# Substitutions in a minibinder against ribosomal protein bS6

The target is the small ribosomal subunit protein bS6 from a Pelagibacteraceae bacterium.

Target sequence: MTKFEAVILLSPEISTTVRSDIVNSFNDLISDSSGKIIANEDWGLRDLIYKIDNFSKAFYNFFQIEIDGNKIENIKKTINQNENFIRHIFVKVDNHQELPTKLNYEKK

Starting binder sequence: SIAEDYLAYFQLVVIMARVNLKNTGEESLEELKSILEDARPYVKPEDYEKMKEIYEGIEERLEEINQ

Backbone model:
């Protein structure tokens, strides 16, 4: 098991219900790959530094994940098939950072 | 476009650096510098200059934390 921390950007045009469904489907995707989500934070709707897909804002979700590293590319492939996922980044870490993150309590 | 992909990746690395600057800042700065060098022929000059400003700001903040 390798430790990852991820930020996933979601379309600013989705409803709260669709966003909740997307987070649940991501949990299932990790679980189906024999991974575990240790924690997550909903950072809410925030500005993008640069527009992506002509959006100036996105919903930001942060995840702490433990999963075999060889499963990450398939996770990314599945995410890329859903247009509500704008972009993502997965960073391998030695240890998960303490929660809550600074961004969790700075959201508006 | 290739320019948009560089800008998207750059800002995601920035987000990760800002979340945990103390523990991820050094590696993130290395990645940001690589993106800057690779993106230069593809991104607009104003976007490139903003990337440099952000990079330098993160570098400065990391130096402050390490003191």
């Amino acid at each position: 098991m390798t430790k990852f921390e991820a930020v996933i950007l979601l379309s600013p045009e989705i409803s709260t219900t669709v966003r909740s469904d997307i987070v649940n489907s991501f949990n299932d995707l990790i679980s189906d790959s024999s991974g575990k989500i240790i924690a997550n934070e909903d950072w809410g709707l925030r500005d993008l530094i640069y527009k992506i897909d002509n959006f100036s804002k996105a919903f930001y979700n942060f995840f702490q994940i433990e999963i075999d590293g060889n499963k990450i590319e398939n996770i990314k492939k599945t995410i890329n098939q859903n247009e509500n996922f704008i972009r993502h980044i997965f960073v391998k870490v030695d240890n998960h950072q303490e929660l809550p993150t600074k961004l969790n309590y700075e959201k508006k | 476009s290739i320019a948009e992909d560089y800008l998207a990746y750059f800002q995601l690395v920035v987000i990760m650096a800002r979340v945990n600057l103390k523990n991820t800042g050094e590696e993130s700065l290395e990645e940001l510098k690589s993106i800057l060098e690779d993106a230069r022929p593809y991104v607009k000059p104003e976007d490139y200059e903003k990337m440099k400003e952000i990079y330098e700001g993160i570098e400065e903040r990391l130096e402050e934390i390490n003191q």

All structures and outcomes described here are predictions from a structural model, plausible but not verified by experiment.

1. With the starting design as the template, the first mutant carried alanine in place of the binder's Leu12. Predicted binding was greatly reduced. The leucine, on the first helix, had rested against the target's Leu9, Arg87, His88 and Ile89, and without it the binder could not be placed reliably. A methyl group was probably too small to cover this partly hydrophobic patch of strand.

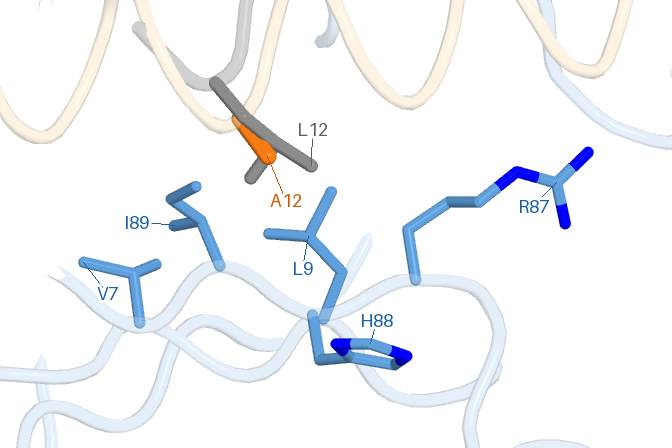
Alanine (orange, the new side chain) in place of binder Leu12 (gray, the old one), with target Val7, Leu9, Arg87, His88 and Ile89 in blue. Dashes in these pictures mark polar contacts in a single prediction; a bond that most other predictions lack is treated as absent in the text.

2. Phenylalanine in place of Met51, on the binder's third helix, weakened the modelled interaction. The methionine had lain against the target's Tyr50 and hydrogen-bonded to it through its backbone. Phenylalanine kept the contact but lost the bond, perhaps because a rigid ring fitted beside the tyrosine less readily than a flexible chain.

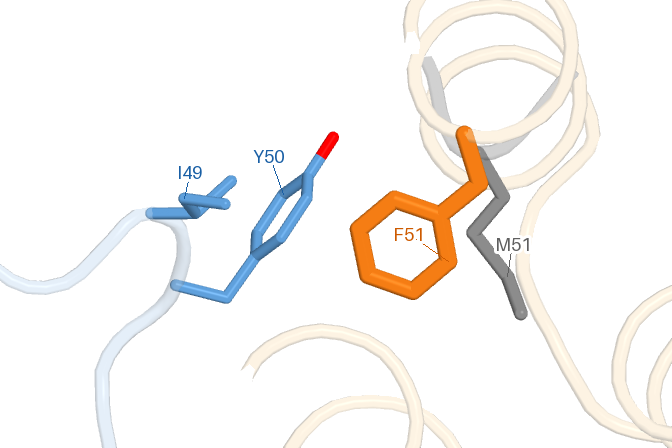
Phenylalanine in place of binder Met51, with target Ile49 and Tyr50.

3. With isoleucine in place of the binder's Lys50, predicted binding was reduced. Both residues touched the target's Tyr50, but only lysine could donate a side-chain hydrogen bond to the backbone of target Ile49. The binder also lost the contact of its Val14 with Ile49 and the salt bridge from its Glu4 to target Arg87. The missing hydrogen bond may have helped to hold the target's loop against the binder.

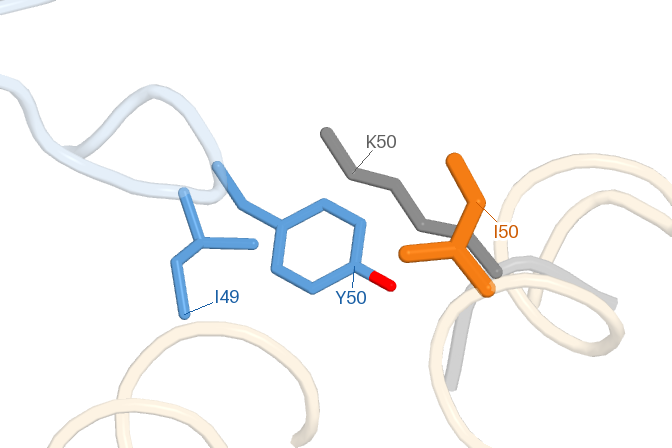
Isoleucine in place of binder Lys50, with target Ile49 and Tyr50.

4. Tryptophan in place of Asp47, on the binder's third helix, left predicted binding essentially unchanged. Like the aspartate, it lay against the target's Tyr50 and hydrogen-bonded to it through the backbone, which does not require a particular side chain. Some contacts elsewhere were rearranged, but the large ring brought no evident benefit, and the template was kept.

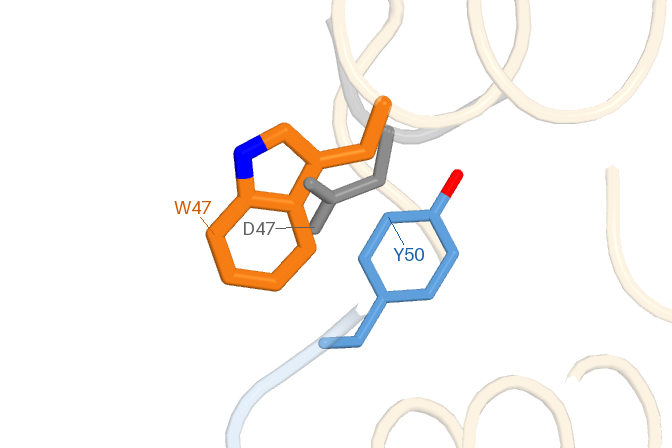
Tryptophan in place of binder Asp47, with target Tyr50.

5. The next mutant had tyrosine in place of the binder's Ala8, and the modelled interaction became much weaker. The alanine had fitted against the target's Ile52 and Arg87, whereas the mutant had no dependable bound arrangement. The likely cause was crowding: where a helix approaches its partner closely, a bulky ring can hold the surfaces apart.

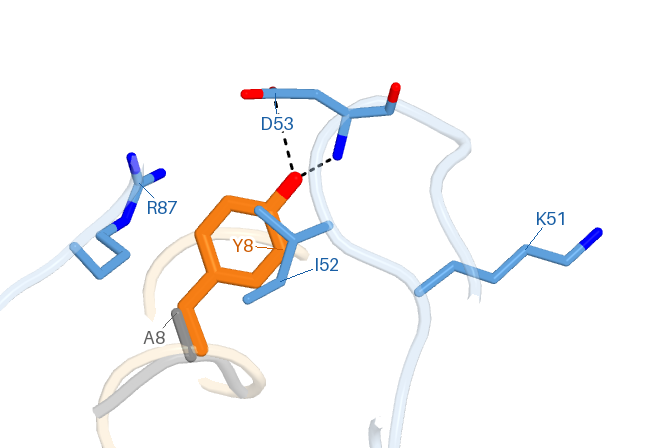
Tyrosine in place of binder Ala8, with target Lys51, Ile52, Asp53 and Arg87.

6. Phenylalanine in place of the binder's Tyr9 made little difference to predicted binding. Either ring only grazed the target's Ile89. The hydroxyl group therefore seemed dispensable at this marginal position, although its removal offered no reason to change the template.

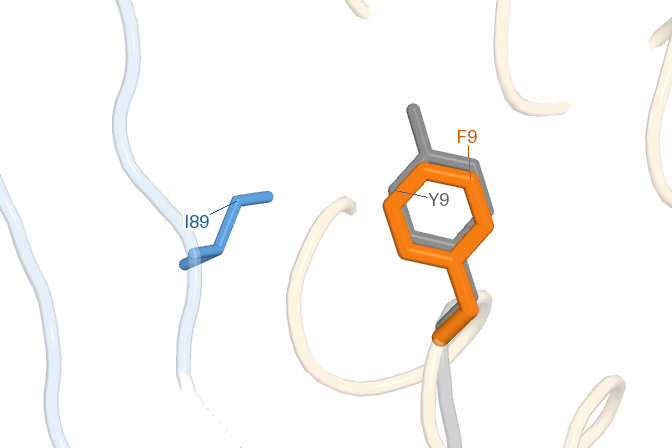
Phenylalanine in place of binder Tyr9, with target Ile89.

7. Glutamine in place of the binder's Leu12 sharply reduced predicted binding. Of the patch that leucine had covered, glutamine merely brushed the target's Ile89. The binder shifted, and its Glu4 lost contact with target Ile52 and Asp53, while its Ile15 reached target Ile89 and its Val19 formed a backbone hydrogen bond to target Gln97. Together with the alanine mutant, this suggested that position 12 needed hydrophobic character as well as size.

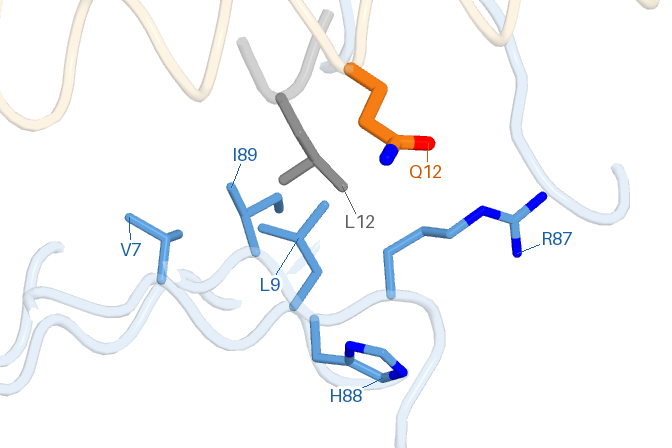
Glutamine in place of binder Leu12, with target Val7, Leu9, Arg87, His88 and Ile89.

8. Serine in place of Gly25, in the loop after the binder's first helix, improved predicted binding. Glycine had made no lasting contact with the target. Serine lay against target Lys92 and hydrogen-bonded to its backbone through both its own backbone and its hydroxyl group. Elsewhere, binder Tyr9, Phe10 and Leu12 gained contacts with target Arg87, Tyr50 and Val7, respectively, while the bridge from binder Glu4 to Arg87 was among the contacts lost. A small polar residue, less flexible than glycine, plausibly fastened the loop to the edge of the target's strand. This mutant became the template.

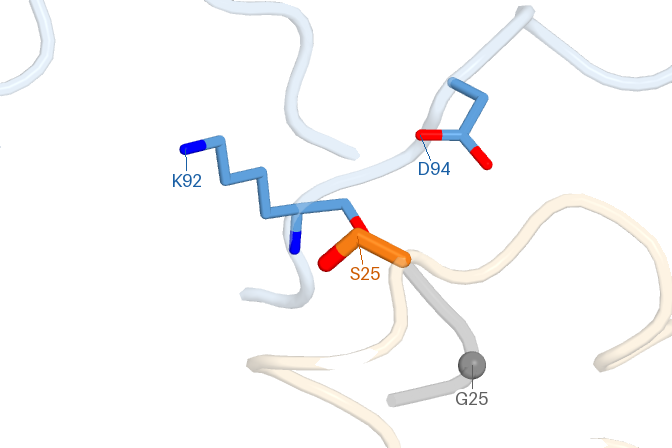
Serine in place of binder Gly25, with target Lys92 and Asp94 and the old binder superimposed on the new pose.

9. Predicted binding was about the same with valine in place of the binder's Leu7. The shorter side chain still reached the target's Tyr50, so either aliphatic residue appeared sufficient for this contact. The template retained leucine.

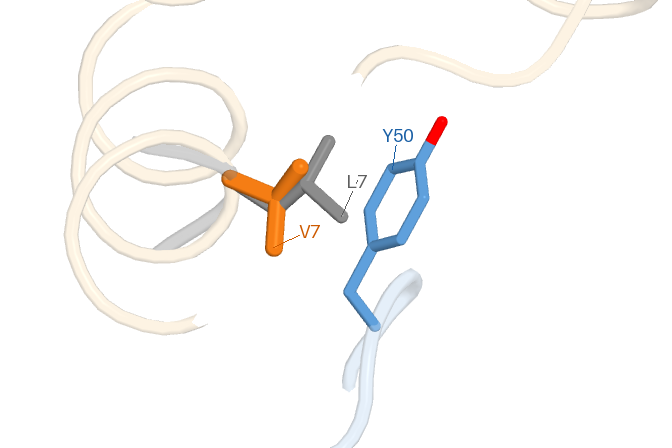
Valine in place of binder Leu7, with target Tyr50.

10. Aspartate in place of Asn23, in the binder's loop, had no appreciable effect on the modelled interaction. The main-chain hydrogen bond with target Asp94 and the contact with target Asn95 both survived. The side-chain bond to the backbone of Asn95 disappeared, as might be expected when an amide gives way to a carboxylate that cannot donate one. New contacts from binder Asn20 to target Glu5 and Gln97 may have compensated. The substitution was not carried forward.

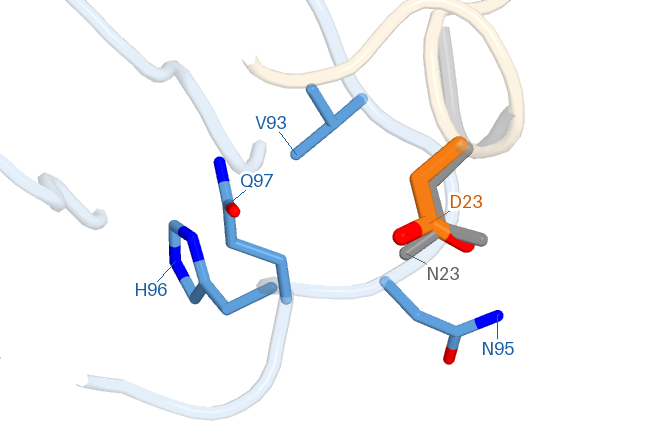
Aspartate in place of binder Asn23, with target Val93, Asn95, His96 and Gln97.

11. With phenylalanine in place of the binder's Met16, the modelled interaction grew stronger. Methionine had touched the target's Val7, Ile89 and Val91; the ring kept Val91 and exchanged the others for Glu5. Nearby, binder Ile15 and Arg18 gained contact with target Leu103, and binder Val19 moved from target Thr101 to Gln97. Ile15 lost target Trp43, and Arg18 was no longer near the similarly charged Arg46 of the target. The benefit may thus have come from reseating this end of the helix as well as from the flat ring itself. The mutant, which also carried Ser25, became the template.

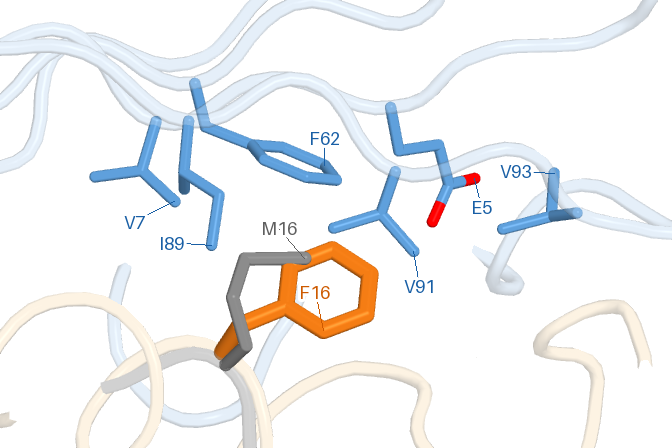
Phenylalanine in place of binder Met16, with target Glu5, Val7, Phe62, Ile89, Val91 and Val93.

12. Lysine in place of the binder's Tyr9 caused a large fall in predicted binding. In this template the tyrosine only skimmed the target's Arg87 and His88, and lysine made no persistent contact, so direct contacts hardly explained the size of the effect. Along the same helix, Phe10 and Gln11 lost their packing against target Tyr50, and Ile15 lost target Val7. Since phenylalanine had been tolerated, an aromatic ring may have supported the binder's own structure, or a positive charge may have been unfavorable near Arg87.

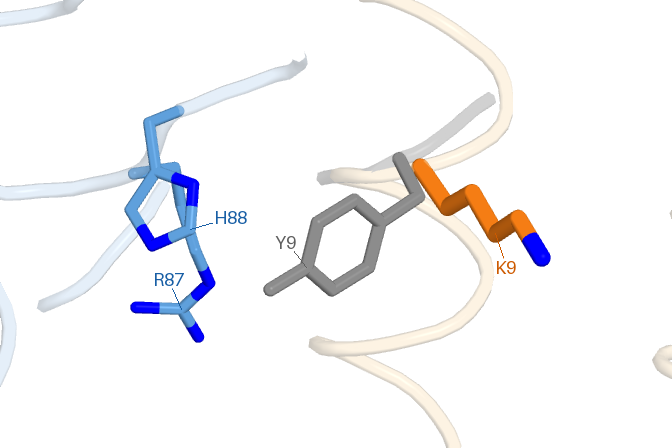
Lysine in place of binder Tyr9, with target Arg87 and His88.

13. Glutamine in place of Lys44, in the loop before the binder's third helix, left predicted binding much as it was. Both residues touched the target's Tyr50 and hydrogen-bonded to it through their backbone. The positive charge apparently contributed little, and the template stayed the same.

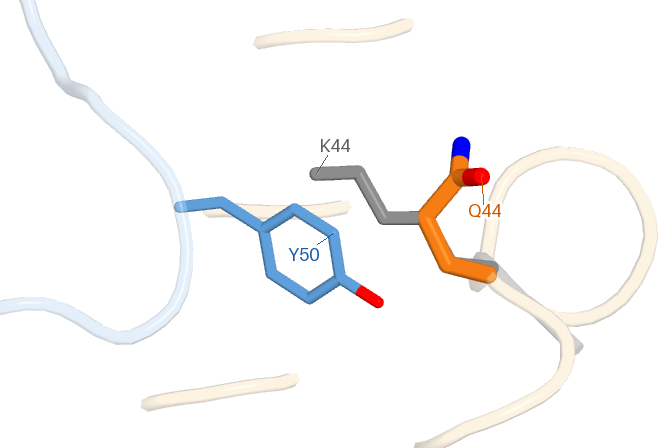
Glutamine in place of binder Lys44, with target Tyr50.

14. The mutant with glutamate in place of the binder's Leu12 showed a far weaker modelled interaction. Glutamate formed a salt bridge with the target's Arg87 and still touched Ile89, but gave up leucine's contacts with Val7, Leu9 and His88. The ion pair apparently could not repay the lost packing and the cost of placing a charge on a largely nonpolar surface. Like alanine and glutamine, glutamate lacked a sizeable hydrophobic tip.

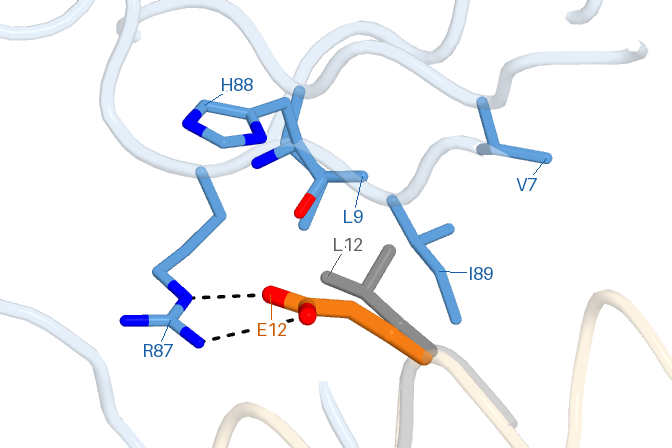
Glutamate in place of binder Leu12, with target Val7, Leu9, Arg87, His88 and Ile89.

15. With leucine in place of the binder's Glu4, predicted binding scarcely changed. The glutamate had touched the target's Ile52 and hydrogen-bonded to the backbone of Asp53, but had also sat near that residue's negative charge. Leucine made no stable contact, and binder Asp47 lost its packing against target Tyr50. Relief of the repulsion may have offset these losses, or this end of the helix may simply have mattered little. Glutamate remained in the template.

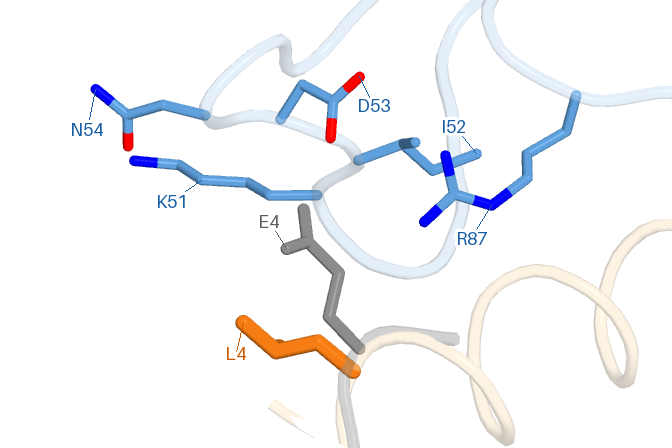
Leucine in place of binder Glu4, with target Lys51, Ile52, Asp53, Asn54 and Arg87.

16. Lysine in place of Ile35, on the binder's second helix, was neutral for predicted binding. Isoleucine had made only glancing contact with the target's Ile89, so there was probably little to lose when lysine failed to engage the target. The salt bridge between binder Glu4 and target Arg87 returned without evident benefit, and the substitution was not kept.

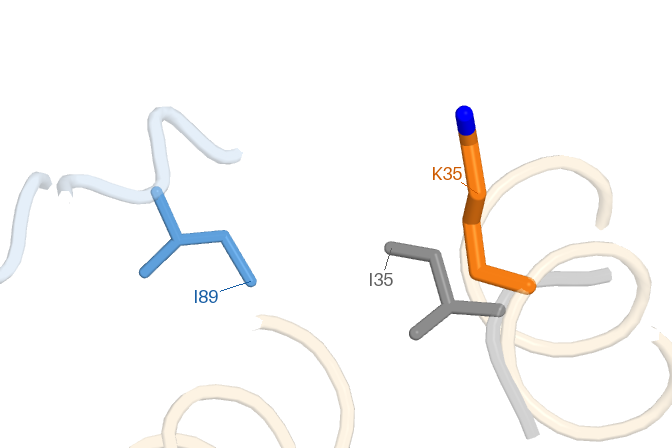
Lysine in place of binder Ile35, with target Ile89.

17. Isoleucine in place of the binder's Leu32 made the modelled interaction neither clearly stronger nor weaker. Leucine had lain just within reach of the target's Ile89 and Val91, whereas isoleucine settled against Val91. Binder Ile15 regained target Trp43, but binder Arg18 came near the positive charge of target Lys102. These small changes may have balanced one another, and the template was retained.

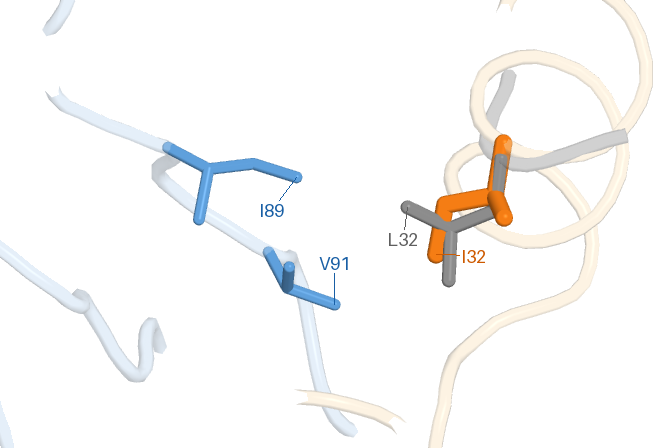
Isoleucine in place of binder Leu32, with target Ile89 and Val91.

18. Glutamine in place of Glu27, on the binder's second helix, reduced predicted binding severely. The glutamate had formed a salt bridge with the target's Lys92, which the neutral amide only brushed. Binder Ile15 and Arg18 also lost target Leu103, and binder Phe10 lost target Tyr50; new hydrogen bonds from binder Asp47 and Lys50 to target Tyr50 and Ile49 did not make up the difference. Because the two side chains are similar in size, the negative charge was probably what mattered.

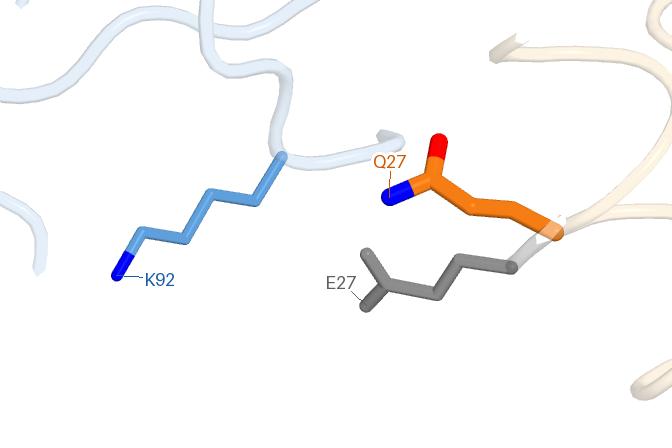
Glutamine in place of binder Glu27, with target Lys92 and the old binder superimposed on the new pose.

The best design overall was the template established in trial 11, with serine in place of Gly25 and phenylalanine in place of Met16. Its interface was modelled with confidence, and its predicted binding was much improved over that of the starting design.

Final binder sequence: SIAEDYLAYFQLVVIFARVNLKNTSEESLEELKSILEDARPYVKPEDYEKMKEIYEGIEERLEEINQ

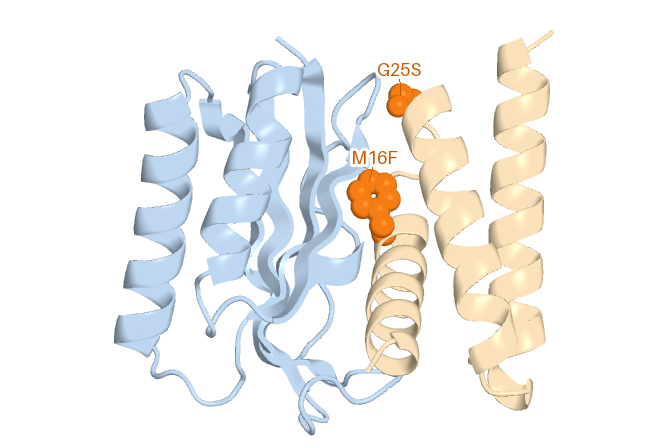
The whole final complex, with the target in pale blue, the binder in pale orange and the side chains that differ from the start as orange spheres.

For this target, the predictions favored a helix laid closely against the strands bearing Val7, Leu9, Ile89 and Val91. On the binder, they called for leucine's hydrophobic bulk at position 12, a small residue at 8, and phenylalanine over methionine at 16. An aromatic residue was preferred to lysine at 9, despite its slight contact with the target.

At the target's Lys92, the predictions favored polar partners: serine at binder position 25 to bond with the backbone, and glutamate at 27 to pair with the charge. At the target's Ile49 and Tyr50, the binder's Lys50 and Met51 were preferred to isoleucine and phenylalanine, although both were tested only in the starting design and neither was among the final contacts. Binder Gln11 hydrogen-bonded to the backbone of the same target loop but was never varied. Binder positions 4, 7, 23, 32, 35, 44 and 47 each tolerated the one substitution tried.

The changes most strongly disfavored by the predictions were shrinking Leu12 or making it polar, even in exchange for a salt bridge, crowding position 8, placing lysine at 9, and removing the negative charge at 27.